Side-chain swaps in an antibody Fv modelled against DNA polymerase III subunit beta

The target was DNA polymerase III subunit beta from Hyphomicrobiales, represented by a sequence that may be a single domain of it. The site was a largely helical surface with adjoining loops, where hydrophobic side chains lay among charged ones.

Target sequence: MTTTSASLKPRSRAEVLDRLRSEADAVKALGVTSLYLFGSALRDEIGPASDVDVFVDYDPQGPFNAFDLVAAKRHLEEQLGVRVDLTTRRGLHPLIRAEVEKTALRVF

Starting Fv: VH: QVQLQQSGPELVKPGASVKISCKASGYTFIRHTMNWVKQRPGQGLEWIGRIDPEYDLINYSEKFKGKATLTADKSSSTAYMHLSSLTSVDSAVYFCARVESSVRRGYALDYWGQGTSVTVSS VL: DILLTQSPAILSVSPGERVSLSCRASQSLGIYIHWYQQRTNGSPRPLIKYASQLLSGIPSRFSGSGSGTDFTLNINSVESEDIADYFCQQSYGNPFTFGAGTKLELK

Here is the predicted structure of the unmutated complex.
């Protein structure tokens, strides 16, 4: 992959949302059923070192596994040009899970 | 150019162990899962397992648990498979094979090593 | 484990014939099946990914079709260089599995 023009960091929540939405089909093809944005990008507090925080749902009766999760993370990082902290609902830290689930923005 | 270069043939006695290497070049090693496949003469392909070197995720086929151990050395872009307590049924050609970087759930094996022959002789 | 059943086990053909190789899965795979060619003493060579996508450099006489549980590899007009073993492999489930293969030989 080239890293030139695709590496421009998003500077706003709207840019993050647009890029995440544009990757919906690719991420769903890996087995993700829904994707949520939270953290500093959701609050439009994006700094130069900010990660994009997301969590995903998947069909628990399907074949989605840890290899699929890291494949989704890699894909989003390549397309967004920034680090993506990707987890599942149960992978959210217990101390923040309830608040994140309540306030997160559903991207797709 | 993606290449997977495997270590040379092994002739060993029953009960010995062997460590097969698979050196990757032409791509970013840690971004792709590495798979291992066994083929005995005149037989089909058996999937042994896979390792994701970035996240240290490892799967084994149940048949190979306790027989094979997968590791990776990120600094040398090399995957390893250790085979223990060898017997005649372990005589085979062993391949490493890379998973493509895919936007689809599909994990096709797009590049294969040349194979490493292991012969267990009495 | 997902069982892949390939048929026939051996297929004898004359040059120029059209052949169809079958791979049937024990459960639905969507399109997550891949086909490989292996010549004597060679490494597996990927031909088709995702049921129907021909890889770069593979002759157009090869094609793949199917979804769900029934998949087919077609060779429109067999050439002598196509004499090989052909395997299907699924990547839908964990662990990955291969079919037992079809040996293609000349009459």
């Amino acid at each position: 992959m080239t890293t030139t023009s695709a590496s421009l960091k998003p500077r706003s929540r709207a840019e993050v949302l647009d890029r995440l939405r544009s990757e919906a089909d690719a991420v769903k093809a890996l087995g993700v059923t829904s994707l949520y944005l939270f953290g500093s990008a959701l609050r439009d507090e994006i700094g130069p070192a900010s990660d994009v925080d997301v969590f995903v749902d998947y069909d628990p009766q399907g074949p989605f596994n840890a290899f699929d999760l890291v494949a989704a993370k890699r894909h989003l990082e390549e397309q967004l040009g920034v680090r993506v902290d990707l987890t599942t609902r149960r992978g959210l830290h217990p101390l923040i899970r309830a608040e994140v689930e309540k306030t997160a923005l559903r991207v797709f | 150019q993606v290449q997977l270069q495997q270590s040379g043939p092994e002739l060993v006695k029953p009960g010995a162990s062997v460590k097969i290497s698979c050196k990757a070049s032409g791509y970013t090693f840690i971004r792709h899962t590495m798979n291992w496949v066994k083929q005995r003469p005149g037989q089909g392909l058996e999937w042994i397992g896979r390792i994701d070197p970035e996240y240290d995720l490892i799967n084994y086929s149940e048949k190979f648990k306790g027989k094979a151990t997968l590791t990776a050395d990120k600094s040398s872009s090399t995957a390893y498979m250790h085979l223990s307590s060898l017997t005649s049924v372990d005589s085979a050609v062993y391949f490493c094979a890379r998973v493509e970087s895919s936007v689809r759930r599909g994990y096709a094996l797009d590049y294969w090593g040349q194979g490493t022959s292991v012969t267990v002789s009495s | 484990d997902i069982l892949l059943t390939q048929s026939p086990a051996i297929l004898s053909v004359s040059p120029g014939e059209r052949v169809s190789l079958s791979c049937r899965a024990s459960q639905s795979l969507g399109i997550y099946i891949h086909w490989y060619q292996q010549r004597t003493n060679g490494s597996p060579r990927p031909l088709i990914k995702y049921a129907s996508q021909l890889l770069s450099g593979i002759p157009s006489r090869f094609s793949g079709s199917g979804s769900g549980t029934d998949f087919t590899l077609n060779i429109n007009s067999v050439e002598s260089e196509d004499i090989a073993d052909y395997f299907c492999q699924q990547s839908y489930g964990n662990p990955f599995t291969f079919g037992a293969g079809t040996k293609l030989e000349l009459k």

All structures and binding outcomes described here came from computation, not from experiment. The prefixes H: and L: mark the antibody's heavy and light chains, each numbered sequentially, and unprefixed residues belong to the target. Each mutant was made from, and compared with, the best design so far, called the template.

In the starting model, H:T33, H:R50, H:D52, H:L57 and H:N59 surrounded F67, while H:D52 and H:E54 formed salt bridges with R74. From CDR-H3, H:R105 and H:Y107 engaged D68. On the light chain, L:Y92 lay against P63, and L:Y32 reached A29.

The first mutant combined H:R50→L in CDR-H2 with L:N94→W in CDR-L3, and predicted binding was greatly reduced. H:R50 had rested against F67, whereas L:N94 had only grazed N65. The mutant could not be placed reliably on the target, so its contacts were unknown and neither swap could be blamed alone.

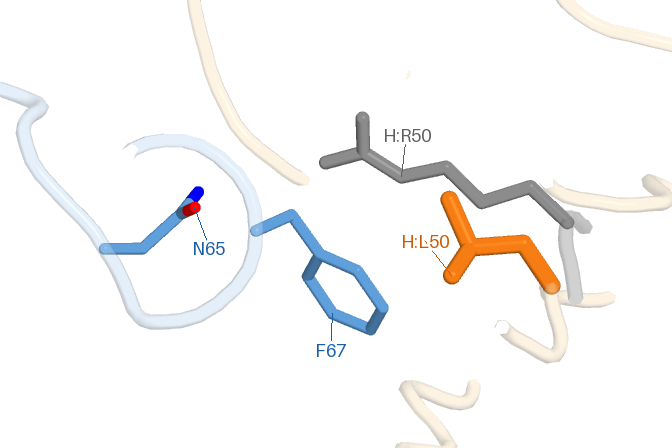
The H:R50→L swap near N65 and F67, with the old side chain in gray, the new one in orange and target residues in blue. These views use one predicted model apiece and draw its polar contacts as dashes; the text counts only contacts that most of the models share.

With L:Y32→L in CDR-L1, predicted binding was improved. The tyrosine had hydrogen-bonded to the backbone of A29, while the leucine made no lasting target contact. Elsewhere, H:Y107 gained packing against L30 and gave up its packing on D68 and its hydrogen bonds to the F67 and D68 backbone. The benefit may therefore have been indirect, with the smaller side chain letting CDR-H3 settle differently. This mutant became the template.

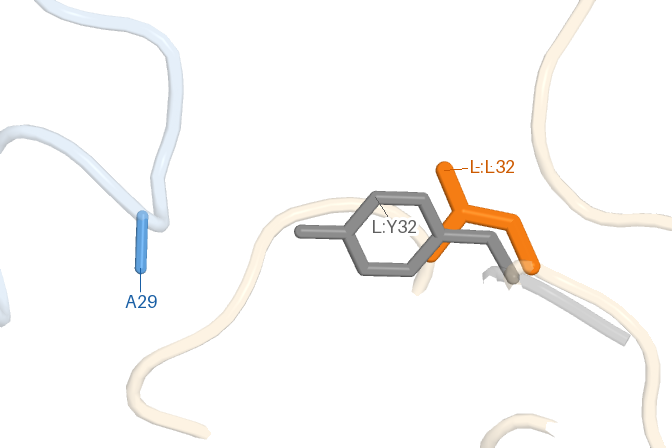
The L:Y32→L swap beside A29.

The CDR-H1 swap H:R31→G left predicted binding essentially unchanged. The arginine had formed a salt bridge with E77 and leaned on R74, bringing like charges together. Glycine scarcely reached R74, and the hydrogen bond from the H:I30 backbone to R74 also disappeared. Relief of repulsion may have offset the lost contacts. The template was kept.

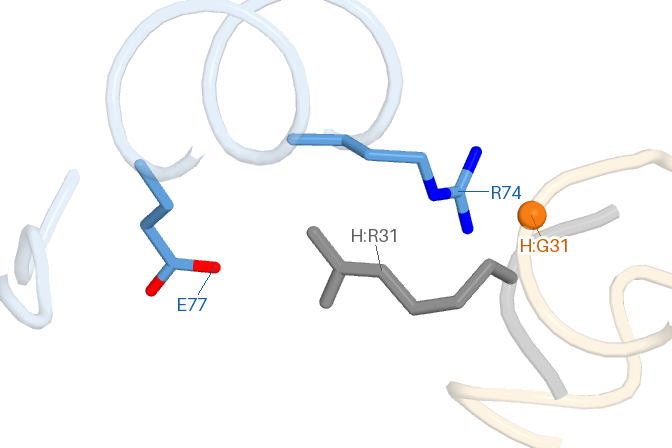
The H:R31→G swap with R74 and E77.

Pairing H:I30→L in CDR-H1 with H:Y107→T in CDR-H3 was computed to be about neutral, and neither swap was adopted. Position H:30 still bonded to R74 through its backbone, which needs no particular side chain. Threonine lost the tyrosine's packing on L30 and A71 and its hydrogen bond to D68. The contacts did not explain why this cost so little.

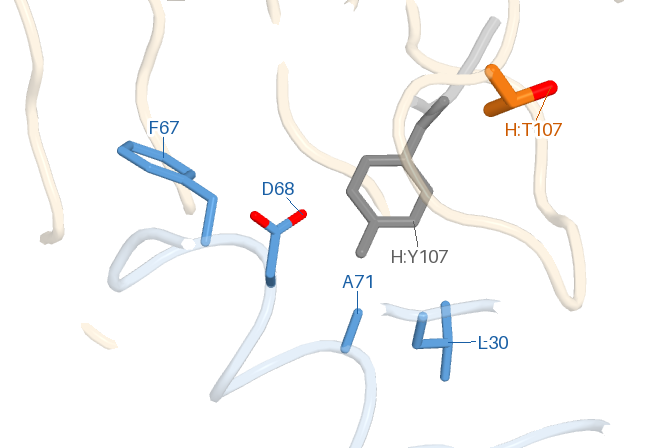
The H:Y107→T swap with L30, F67, D68 and A71.

For H:Y55→F in CDR-H2, predicted binding was about the same, and the template stood. Removing the hydroxyl removed a hydrogen bond to K73, but the ring still lay against V70 and K73. Ring packing thus appeared to be the more useful part of this residue.

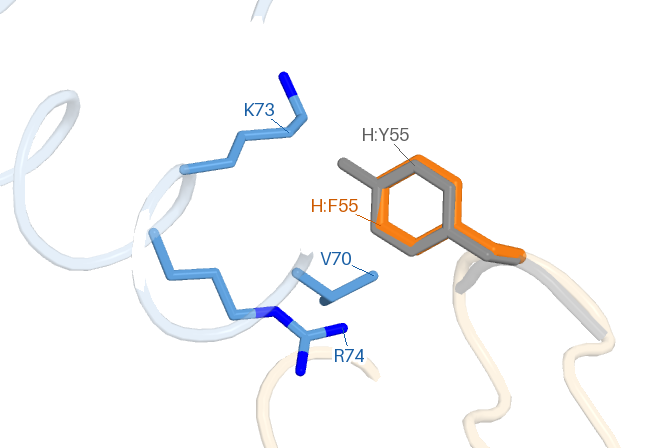
The H:Y55→F swap beside V70, K73 and R74.

A mutant carrying H:I58→F in CDR-H2 and H:Y107→R was computed to be strongly unfavorable. Position H:58 only brushed F67 with either side chain. The new arginine exchanged the tyrosine's packing on L30 and A71 for a salt bridge with D68, packing on P63 and a hydrogen bond to the P63 backbone. The light chain gained contacts along Q61, G62 and P63, but the links from H:I30 to R74, H:R31 to E77 and the H:R105 backbone to A29 were lost. The Fv seemed to have been drawn toward the loop at the expense of the helices, although this mutant could not separate the two swaps.

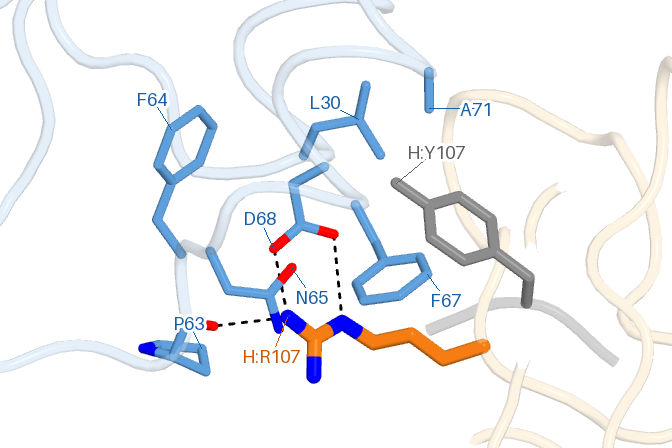
The H:Y107→R swap among target residues including L30, P63, D68 and A71.

Shortening a CDR-H2 side chain by H:L57→V was expected to hurt. Leucine had covered both A66 and F67, whereas valine reached only F67. Around E77, the salt bridge from H:R31 was lost and the like-charged H:E54 came close, though H:Y55 gained a hydrogen bond there. Valine was probably too short to span this hydrophobic patch.

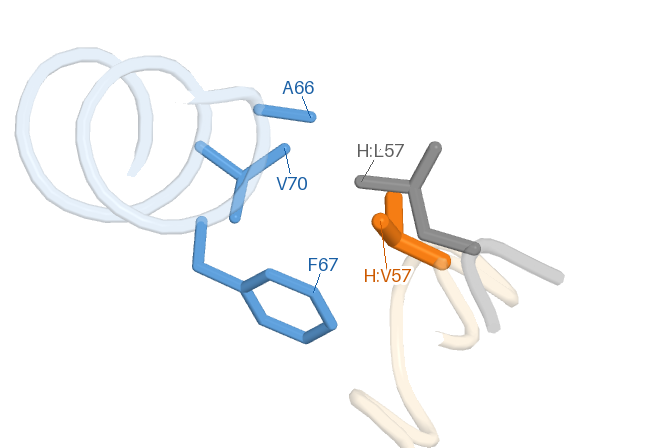
The H:L57→V swap with A66, F67 and V70.

When H:Y107→R was made alone, predicted binding was reduced. The arginine again engaged P63 and paired with D68 while leaving L30 and A71, and L:L32 gained contact with P63. H:R105 lost its packing on L30 and its backbone bond to A29, and H:R31 lost E77. A second arginine at D68 plausibly disturbed the one already there. The penalty was smaller than in the double mutant, suggesting that H:I58→F had added harm in that setting.

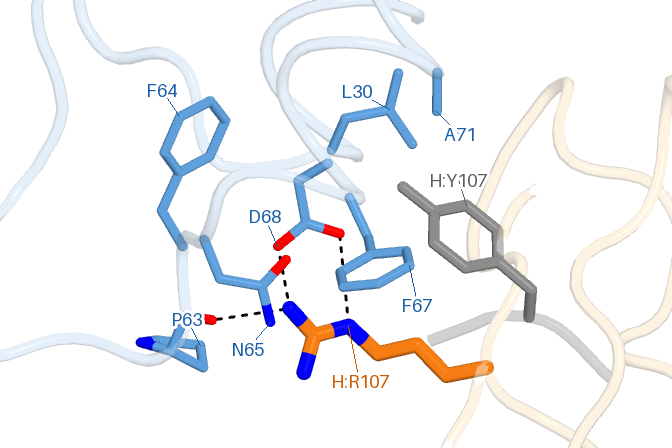
The single H:Y107→R swap, with target residues including L30, P63, D68 and A71.

Together, H:L57→Y and the CDR-H3 swap H:R105→F sharply reduced predicted binding. The tyrosine kept A66 and F67 and added V70. H:R105 had tied several parts of the site together, packing on L30, P63 and D68, forming a salt bridge with D68 and hydrogen-bonding to the backbones of A29 and P63. Phenylalanine held none of these contacts, although H:Y107 regained its bonds to the F67 and D68 backbone. Loss of the arginine was the likelier cause, but the swaps were not separated.

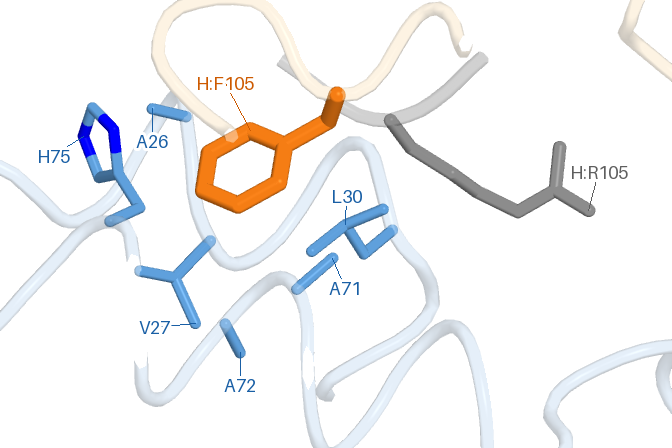
The H:R105→F swap near target residues including A26, L30, A71 and H75, with the old binder laid onto the new pose.

The adjacent CDR-H2 swaps H:R50→L and H:I51→L were expected to hurt severely. In the template, H:R50 lay against F67, which H:I51 hardly touched. No dependable bound arrangement emerged for the mutant. Suspicion fell on H:R50→L, which was shared with the first mutant, though it had a partner swap each time.

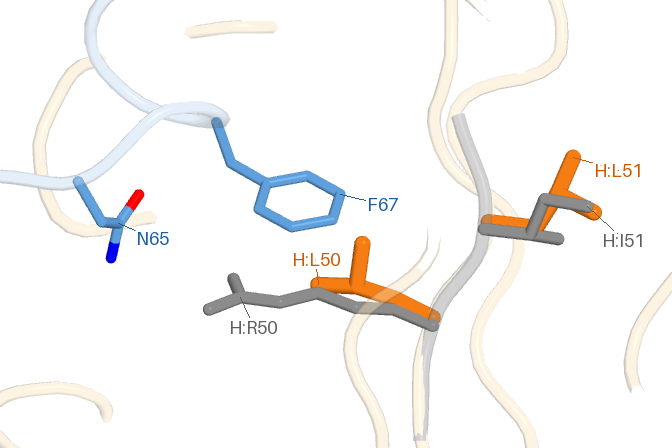
The H:R50→L and H:I51→L swaps near N65 and F67, with the mutant laid onto the earlier design's pose.

After H:I30→V, predicted binding was effectively unchanged, and the swap was not retained. The backbone hydrogen bond to R74 persisted, as it had with leucine, suggesting that the exact aliphatic side chain mattered little here.

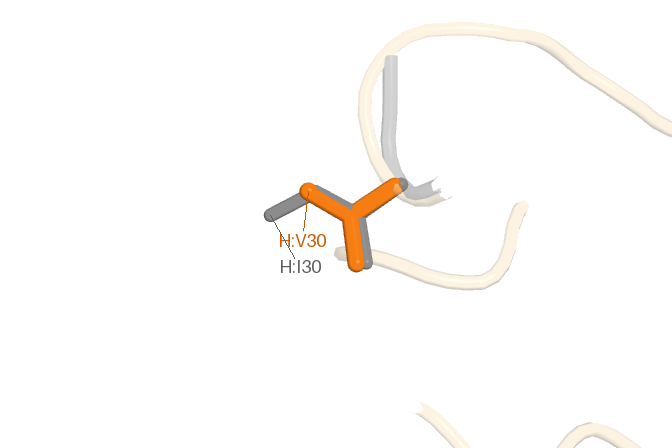
The H:I30→V swap, with no target residue close enough to be drawn.

In CDR-H3, H:V103→T with H:R104→V was computed to be unfavorable. Both original residues had made only glancing contacts around A29 and L30. The threonine now packed on H75, while the new valine just skimmed L30. H:Y107 left L30 and A71 in favor of packing on D68 and bonding to the F67 and D68 backbone. A rearranged loop may have been responsible, but the cost could not be assigned to either swap.

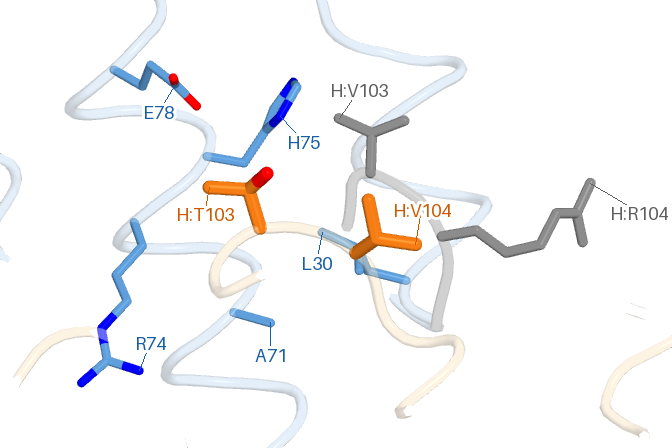
The H:V103→T and H:R104→V swaps with L30, A71, R74, H75 and E78, with the old binder laid onto the new pose.

On its own, H:R50→G greatly reduced predicted binding. Glycine removed the side chain that had packed on F67, and the model gave no trustworthy placement of the Fv. This isolated H:R50 as important and agreed with both leucine mutants. Arginine's length and flat guanidinium group, which can lie against an aromatic ring, may have been needed to complete the pocket around F67.

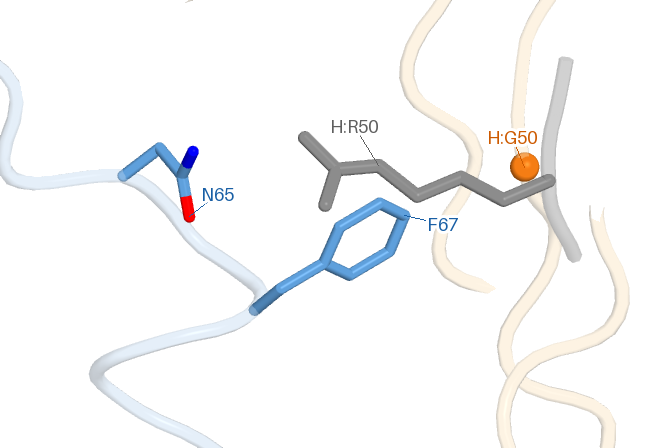
The H:R50→G swap near N65 and F67.

With the CDR-H3 pair H:S102→N and H:R104→Y, predicted binding was reduced. Asparagine lost the serine's faint contact with L30, while the tyrosine settled against A26 and A29 and H:V103 also gained A26. However, H:R105 lost its backbone bond to A29, and H:Y107 came away from L30 and A71. Bulkier residues may have added peripheral packing while unseating the rest of the loop.

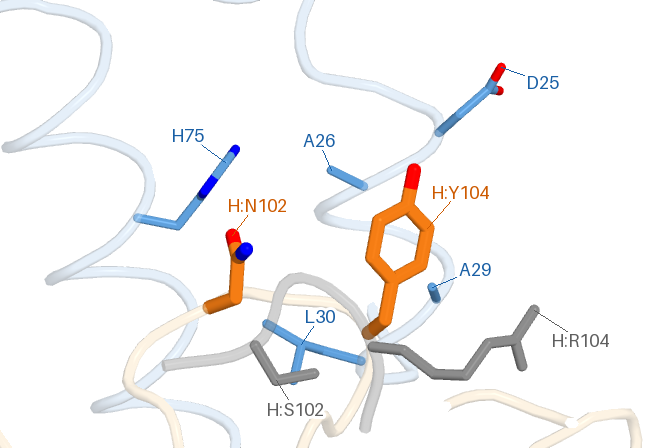
The H:R104→Y and H:S102→N swaps with D25, A26, A29, L30 and H75.

The single swap H:R105→P was computed to be unfavorable, and the template was kept. Proline rested against A29 but lost the arginine's salt bridge with D68, its packing against L30, P63 and D68, and its hydrogen bonds to the A29 and P63 backbones. H:Y107 again picked up bonds to the F67 and D68 backbone. Since neither proline nor phenylalanine reproduced the arginine's contacts, this position appeared to need a long, positively charged side chain able to reach both P63 and D68.

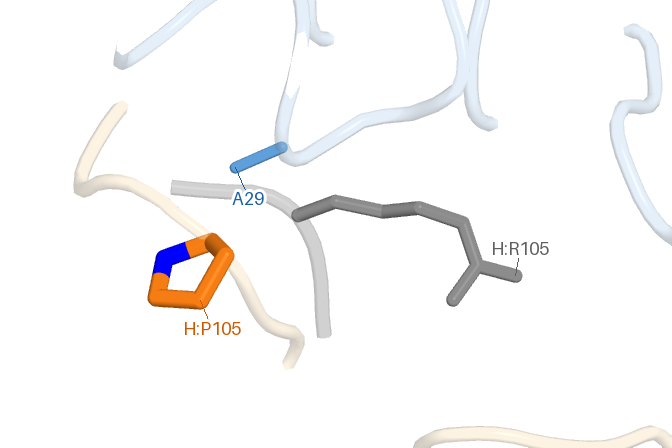
The H:R105→P swap beside A29, with the old binder laid onto the new pose.

Combining H:R31→K with H:S102→A was expected to help. Lysine still packed on the like-charged R74 but made no salt bridge with E77, and alanine lightly touched A71 as well as L30. H:R104 gained packing on A29, and H:Y107 added packing on D68 without leaving L30 or A71. Against this, H:I30 lost its bond to R74 and H:E54 approached E77. A closer fit of CDR-H3 may have outweighed these costs, though neither swap was tested alone. Both were carried forward.

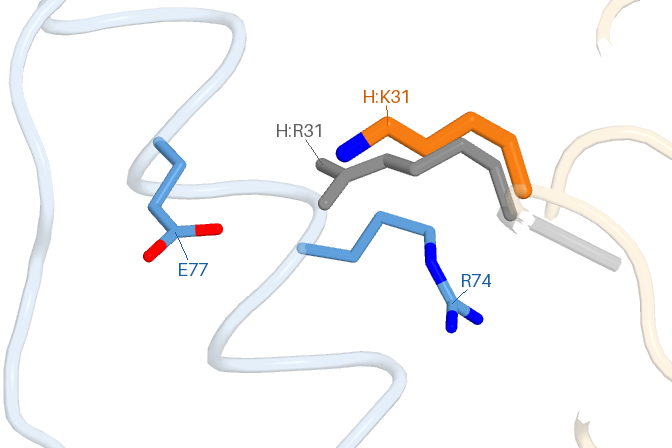
The H:R31→K swap with R74 and E77.

The best design overall thus carried L:Y32→L, H:R31→K and H:S102→A. Its predicted binding was greatly improved over the starting Fv, and its interface was modelled with confidence.

Final Fv: VH: QVQLQQSGPELVKPGASVKISCKASGYTFIKHTMNWVKQRPGQGLEWIGRIDPEYDLINYSEKFKGKATLTADKSSSTAYMHLSSLTSVDSAVYFCARVESAVRRGYALDYWGQGTSVTVSS VL: DILLTQSPAILSVSPGERVSLSCRASQSLGILIHWYQQRTNGSPRPLIKYASQLLSGIPSRFSGSGSGTDFTLNINSVESEDIADYFCQQSYGNPFTFGAGTKLELK

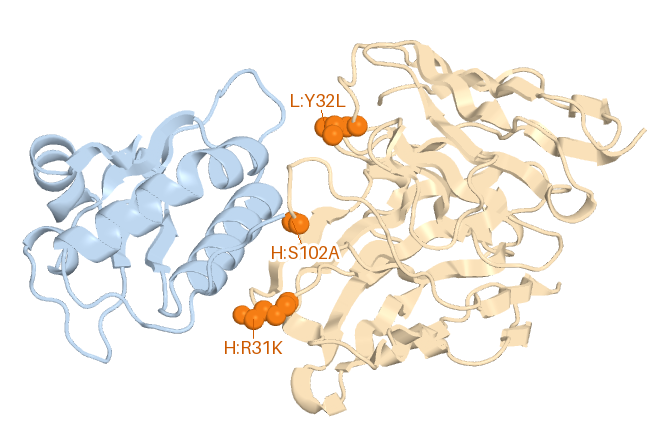
The whole final complex, with the target in pale blue, the binder in pale orange and the side chains that differ from the start as orange spheres.

Overall, the predictions favored a heavy-chain pocket around F67, with arginine at H:50 and leucine rather than valine at H:57, alongside H:T33, H:D52 and H:N59. They also favored arginine at H:105, which joined L30, P63 and D68. The acidic H:D52 and H:E54 paired with R74 but were never varied, and an aromatic ring sufficed at H:55. Leucine was preferred to tyrosine at L:32, as was lysine at H:31 together with alanine at H:102 over the original pair, while H:30 tolerated other aliphatic residues. The changes to avoid, by these predictions, were replacing H:R50 or H:R105, placing a second arginine near D68 at H:107, and gaining contacts at the edge of CDR-H3 at the expense of its fit against A29, L30 and A71.